Student: The target is a glutathione-dependent formaldehyde-activating protein: MGKEVEHHGGCHCGKVRYTVMAPTKNIYVVDCNCSICIKKGILHLIVPKSKFKVTGQENLSTYTFNTGIAKHYFCKFCGIGPYYIPRSNPDGIDVNVKTFDNYHPDLFIPEPYDGANWEKASESTSLSHLSKDDSSSPTTTNTTTTN

The starting design is a 90-residue minibinder: QSAIERRSLQYVRALGNARSANELRRVARQITREVARMSSEERRMLLYLLVDPRMFEEALNEAQRNGISESDVREAFRFVRQSIASYFMQ

In silico complex, binder last:
Amino acid sequence: MGKEVEHHGGCHCGKVRYTVMAPTKNIYVVDCNCSICIKKGILHLIVPKSKFKVTGQENLSTYTFNTGIAKHYFCKFCGIGPYYIPRSNPDGIDVNVKTFDNYHPDLFIPEPYDGANWEKASESTSLSHLSKDDSSSPTTTNTTTTN
Amino acid sequence: QSAIERRSLQYVRALGNARSANELRRVARQITREVARMSSEERRMLLYLLVDPRMFEEALNEAQRNGISESDVREAFRFVRQSIASYFMQ
């Protein structure tokens, strides 16, 4: 395992705070081009529960769109969404790294993810044909737009 | 280190231990099939390791000893990362 350090972050007003264990620098993050991600300006670091701690969760509110399945959290006082945990799906421990207290672009390597069209982009890679069964959820896996 | 972390490290090391580009692709595909059966915590741990540059560097060093190109190793890591990320990007 590489060396990891404790990163601190949260919303703008301080009512939602987190820590996340992650490498010091050069961390790959997901740069998704779907409409909500573009408007949020989010860079995604997805972490296990054991690497993440948070306080002030009671200060989060929820935005839903599409079929109402995807739920986005934000601080109800300042509007900043420091991380994403869908209440209906515990898989969504997803930190917006731009909310790190020490955020600096040089810490991260953004990796484009075509969330607007991810099934087509996945089919175009040399390895994509084996990773998907988009019909496995009510509308597909976590990326199906009709879901 | 937890059992989940140990298992996830085994997957990452399997990518670096591939003996050819074709084996690397088979290993990457096999991992993504197993990802479909993982819990959310297991998926997050594996992704957590796959975004760590030191895990990539270790795997690259091993794979290059078998003549596997850096671009093939990067593609395999990216393929598995994107496969796992799809479970979280909805």

How does it sit?

Tutor: Mainly on helices 3 and 5. Helix 3 lies against target Ile46, Val47 and Pro48 and reaches the target's N-terminus, while helix 5 meets target Tyr28, Ile46 and Glu111 through Tyr113. All structures and outcomes here come from prediction, not measurement.

Student: Take E5F+D52P. Binder Glu5 rests on target Met1, and Asp52 on target Pro23.

Tutor: Computed binding goes down, so the start remains the running best. The mutant has no reliable pose. Proline may constrain the loop after helix 3, but either mutation could be responsible.

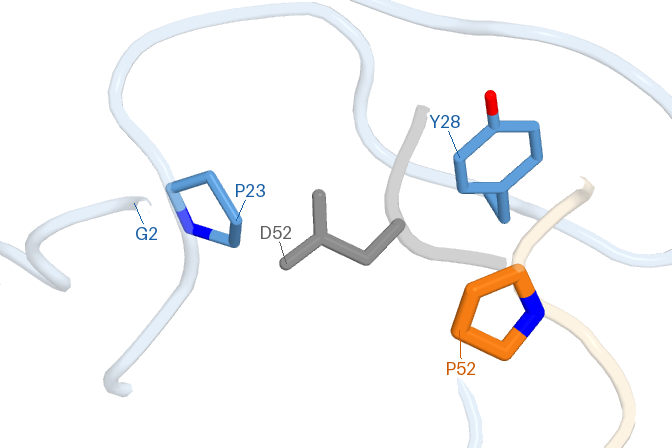
D52P near target Gly2, Pro23 and Tyr28, with the old side chain gray, the new one orange and target residues blue. In every panel, a dashed line is a polar contact in that particular model; the discussion ignores those that don't recur across predictions.

Student: And S39N+R44K? Ser39 has no consistent partner; Arg44 touches target Ile46, Val47, Pro48 and Asp91.

Tutor: This scores above the start and becomes the running best. In a shifted pose, Lys44 keeps the hydrogen bond to target Asp91's backbone and meets target Pro48, Asn89 and Gly92. A slimmer side chain may fit better, though neither mutation is isolated.

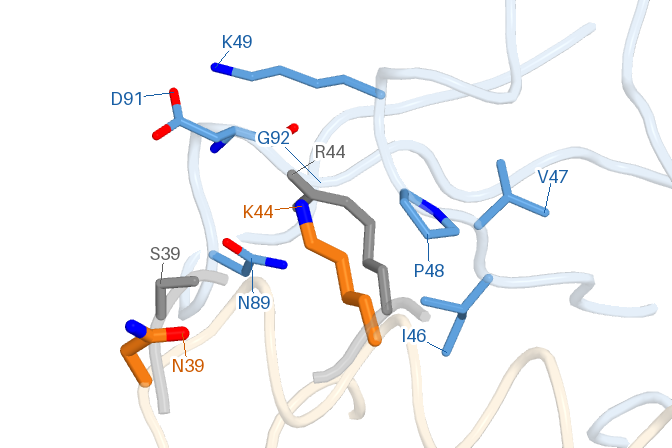
S39N+R44K with target Pro48, Asn89, Asp91 and Gly92.

Student: What about P53E+R54E? Pro53 lies against target Pro23 and Asn26, and Arg54 hydrogen-bonds to target Gly2's backbone.

Tutor: Computed binding goes up sharply, and both are carried forward. Neither glutamate has a steady contact, but the binder moves and its Ser40 gains hydrogen bonds to target Asp91. Local contacts don't explain so large a gain.

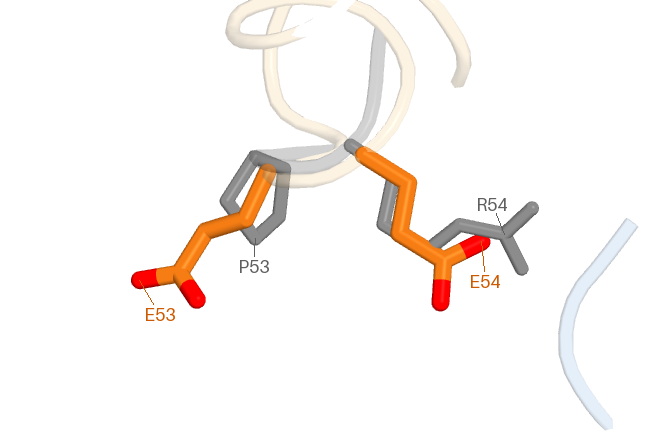
P53E+R54E, with the old binder laid onto the new pose.

Student: Y48F+R78D? Tyr48 touches target Met1 and hydrogen-bonds to target Gly2's backbone; Arg78 grazes target Glu111.

Tutor: By the model, it is far less likely to bind, and its placement is uncertain. Phenylalanine lacks the hydrogen-bonding hydroxyl, and aspartate could repel target Glu111; either might matter.

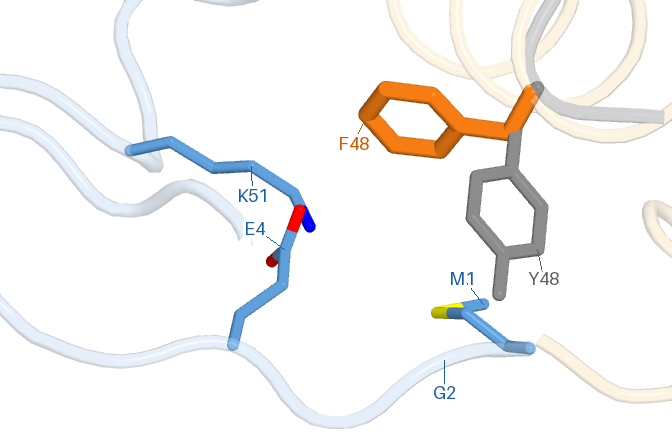
Y48F on the earlier pose, near target Met1, Gly2 and Glu4.

Student: What does F88M do? Phe88 sits among target Ile46, Pro86, Asn89 and Gly92.

Tutor: It scores far below the running best. Of those four partners, Met88 keeps only Ile46 and Asn89, suggesting that a broad ring fills this site better than a flexible chain.

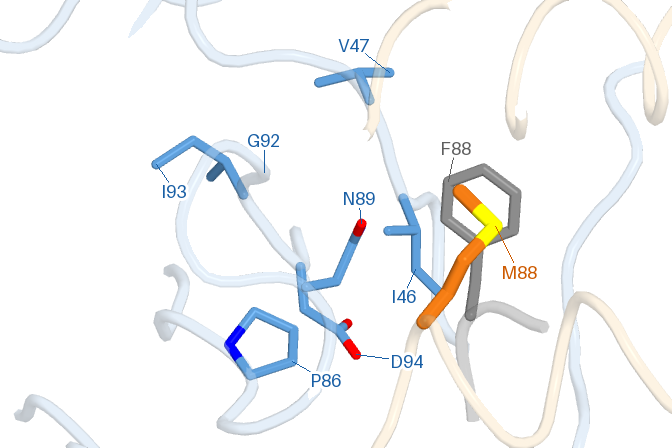
F88M among target Ile46, Pro86, Asn89 and Gly92.

Student: E41Q+Y48R? Glu41 touches target Pro48 and hydrogen-bonds to target Ser50, while Tyr48 meets the target's N-terminus.

Tutor: Computed binding drops steeply. With no dependable pose, I can't separate the lost negative charge from the lost aromatic ring.

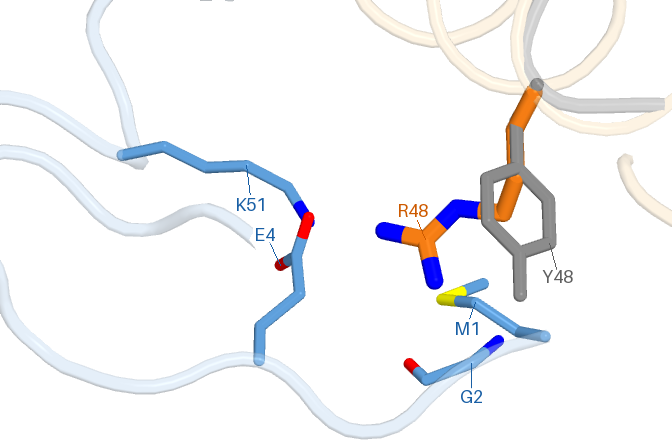
Y48R on the earlier pose, near target Met1, Gly2 and Glu4.

Student: And Q90F? Gln90 rests on target Trp118 and pairs backbone to backbone with target Arg87 and Ser88.

Tutor: The mutant scores far lower and can't be placed confidently. Phenylalanine could make the same backbone bonds, so perhaps its bulk disturbs how the binder's end settles.

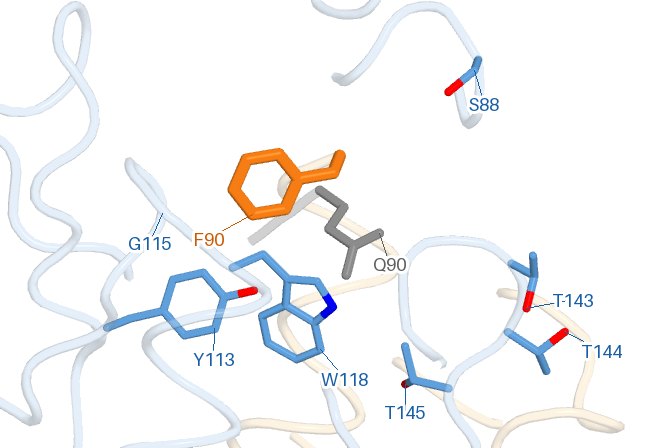
Q90F near target Ser88, Tyr113 and Trp118.

Student: What about Y48R alone, replacing the tyrosine that touches target Met1 and Gly2?

Tutor: Computed binding goes down. Arg48 keeps both partners and adds a salt bridge to target Glu4, which apparently doesn't make up for the ring.

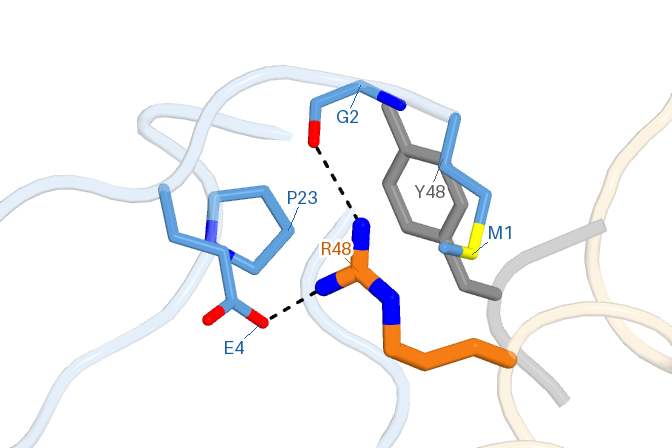
Y48R beside target Met1, Gly2, Glu4 and Pro23.

Student: E41Y+Q82V? Glu41 hydrogen-bonds to target Ser50, and Gln82 to target Pro112's backbone.

Tutor: The model finds it much less likely to bind and offers no trustworthy pose. Valine's side chain cannot hydrogen-bond, and tyrosine may crowd the target's Ser50 loop.

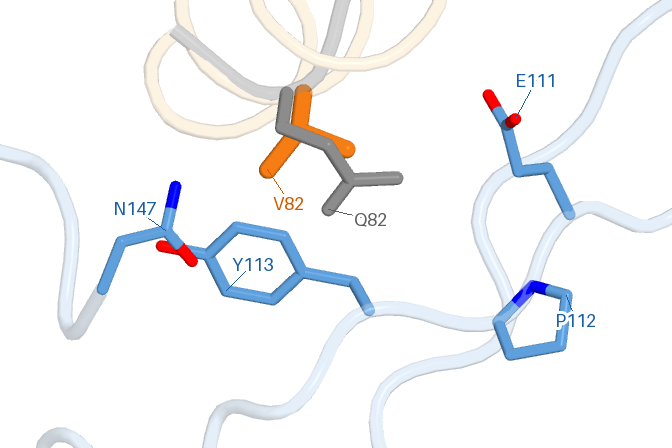
Q82V on the earlier pose, near target Glu111, Pro112 and Tyr113.

Student: How about G16R+K44R? Gly16 has no regular contact; Lys44 touches target Pro48 and hydrogen-bonds to target Ile46's backbone.

Tutor: That scores far below the running best. Arg16 finds no steady partner, while Arg44 meets target Val47, Pro48 and Asp91. The pose shifts, and binder Glu41 loses its bond to target Ser50. Bulk at 44 may be responsible, though Arg16 could affect the fold.

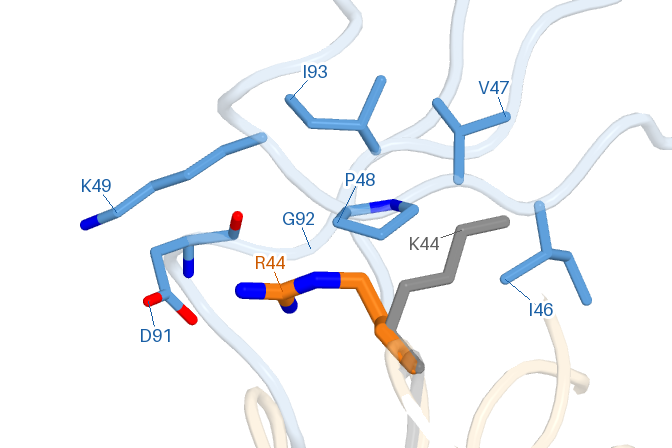
K44R overlaid on the new pose, near target Val47, Pro48 and Asp91.

Student: E41L+S83N? Glu41 contacts target Pro48 and Ser50, and Ser83 has no lasting partner.

Tutor: Computed binding falls a long way, leaving the pose unresolved. Leucine cannot bond to target Ser50, but every mutation at 41 has had a companion, so the cause is uncertain.

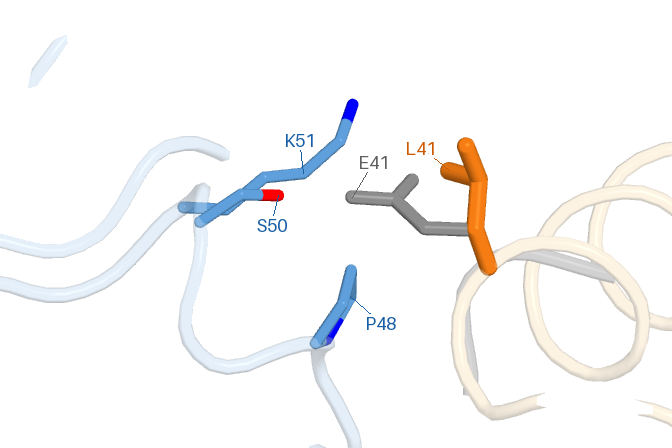
E41L on the earlier pose, near target Pro48, Ser50 and Lys51.

Student: And M45Y+V51M? Met45 leans on target Met1, and Val51 on target Tyr28.

Tutor: It scores much lower. Tyr45 meets target Pro48 and Met51 stays on target Tyr28, but the binder shifts and its Ser40 loses hydrogen bonds to target Asp91. The larger side chains may displace helix 3.

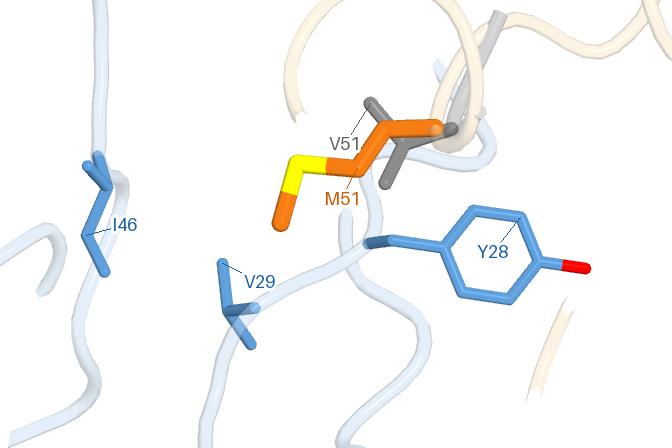
V51M overlaid on the new pose, near target Tyr28, Val29 and Ile46.

Student: S40H+S86I? Ser40 touches target Pro48 and hydrogen-bonds to target Asp91; Ser86 lies against target Tyr113.

Tutor: Binding is far less likely, by the model, and no clear pose emerges. Either serine may occupy a space too tight for its replacement.

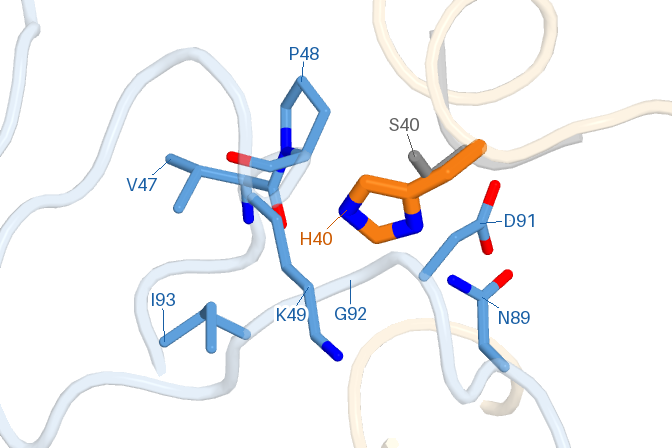
S40H on the earlier pose, near target Pro48, Asn89 and Asp91.

Student: What does K44A do? Lys44 still contacts target Pro48 and Ile46.

Tutor: Computed binding goes up, making this the running best. Ala44 nestles against target Val47 and Pro48, and the pose shifts, with binder Ser40 giving up bonds to target Asp91 and resting on target Asn89. Close approach seems worth more than lysine's hydrogen bond.

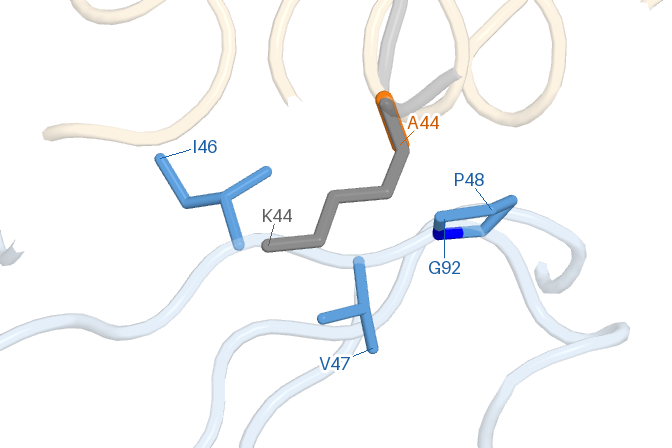
K44A overlaid on the new pose, near target Ile46, Val47 and Pro48.

Student: N39S+Y48M? Asn39 brushes target Asn89. Tyr48 now sits among target Met21, Val47, Pro48 and Lys51, hydrogen-bonding to the target's Glu4 and Met21 backbone.

Tutor: This scores below the running best. Ser39 gains a hydrogen bond to target Asp91, but Met48 retains only target Pro48 and Lys51. Losing tyrosine's bonds and packing probably outweighs that gain.

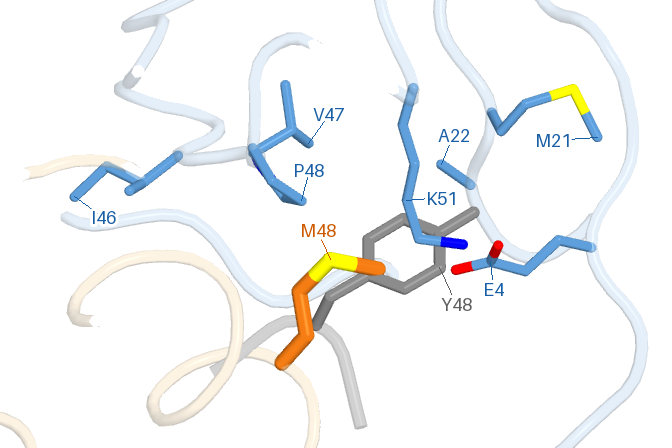
Y48M among target Glu4, Met21, Pro48 and Lys51.

Student: Y48R+E54R? Tyr48 occupies that same site, and Glu54 touches target Met1 and Gly2.

Tutor: Computed binding goes down sharply. Arg48 pairs with target Glu4 but packs only against target Pro48, and Arg54 hardly reaches target Met1. Both losses of packing may contribute.

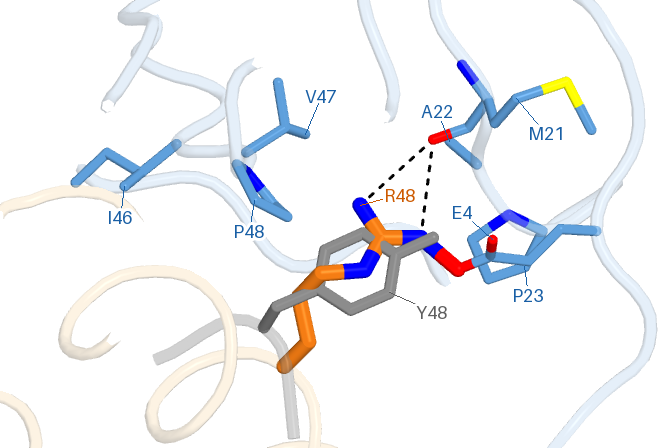
Y48R near target Glu4, Met21, Val47 and Pro48.

Student: And Y48R+D52N? Besides that tyrosine, it replaces Asp52, which touches target Met1 and hydrogen-bonds to target Gly2's backbone.

Tutor: It lands far below the running best. Arg48 bonds to target Glu4 and Met21, but lies near target Lys51, which may repel it. Asn52 only skims the target's N-terminus, and binder Glu54 and Met55 lose their contacts there.

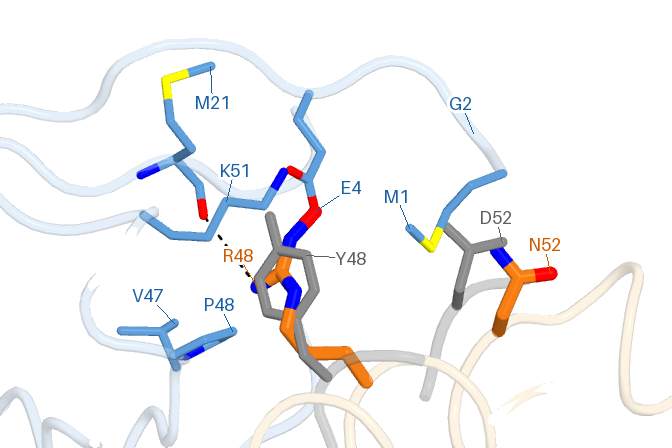
Y48R+D52N with target Met1, Gly2, Glu4, Met21 and Lys51.

Student: Y48W+F88H? Tyr48 bridges target Glu4 and Met21, and Phe88 rests on target Ile46, Pro86 and Gly92.

Tutor: The model rates it much less likely to bind. In a shifted pose, Trp48 lies on target Met1 and Glu4 without tyrosine's hydrogen bonds. His88 keeps phenylalanine's partners and adds a bond to target Asn89. Tryptophan may be too large, or histidine too polar.

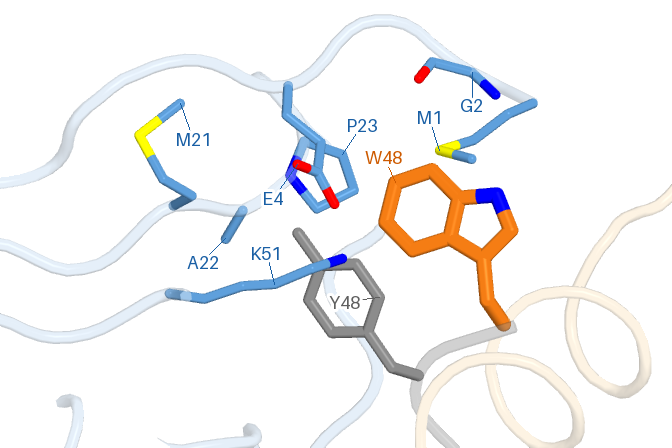
Y48W near target Met1, Glu4, Met21 and Lys51.

Student: Which design is best overall?

Tutor: The one carrying S39N+R44A+P53E+R54E, which scores far above the start and has a confidently predicted interface: QSAIERRSLQYVRALGNARSANELRRVARQITREVARMNSEERAMLLYLLVDEEMFEEALNEAQRNGISESDVREAFRFVRQSIASYFMQ

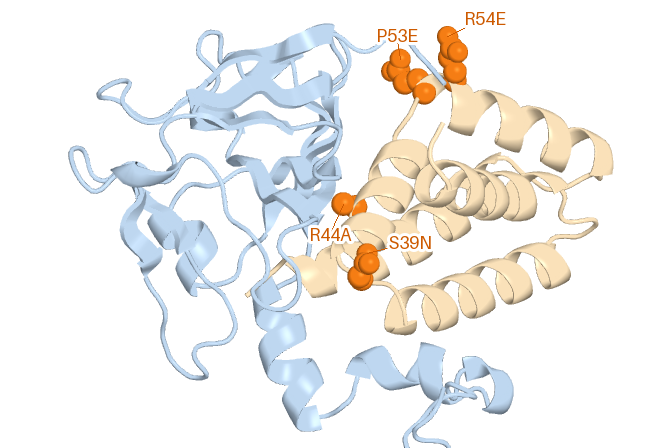
The final complex, with the target pale blue, the binder pale orange and side chains differing from the start as orange spheres.

Student: So what does this target want from a binder?

Tutor: The predictions favor two aromatic anchors, each supported by a single mutation. Binder Tyr48 combines ring packing with hydrogen bonds to target Glu4 and Met21, and Phe88 covers the nonpolar patch at target Ile46 and Pro86. At binder position 44, they favor a small side chain against target Val47 and Pro48. Glutamates at 53 and 54 are favored as a pair, for unclear reasons.

Paired mutations give weaker support for keeping binder Ser40, Val51 and Ser86 compact, Glu41 and Asp52 acidic, Arg78 positive opposite target Glu111, and Gln82 able to bond to target Pro112. The predictions argue against trading either anchor for a flexible chain, even for a salt bridge, and against crowding helix 3 or replacing binder Gln90 with phenylalanine.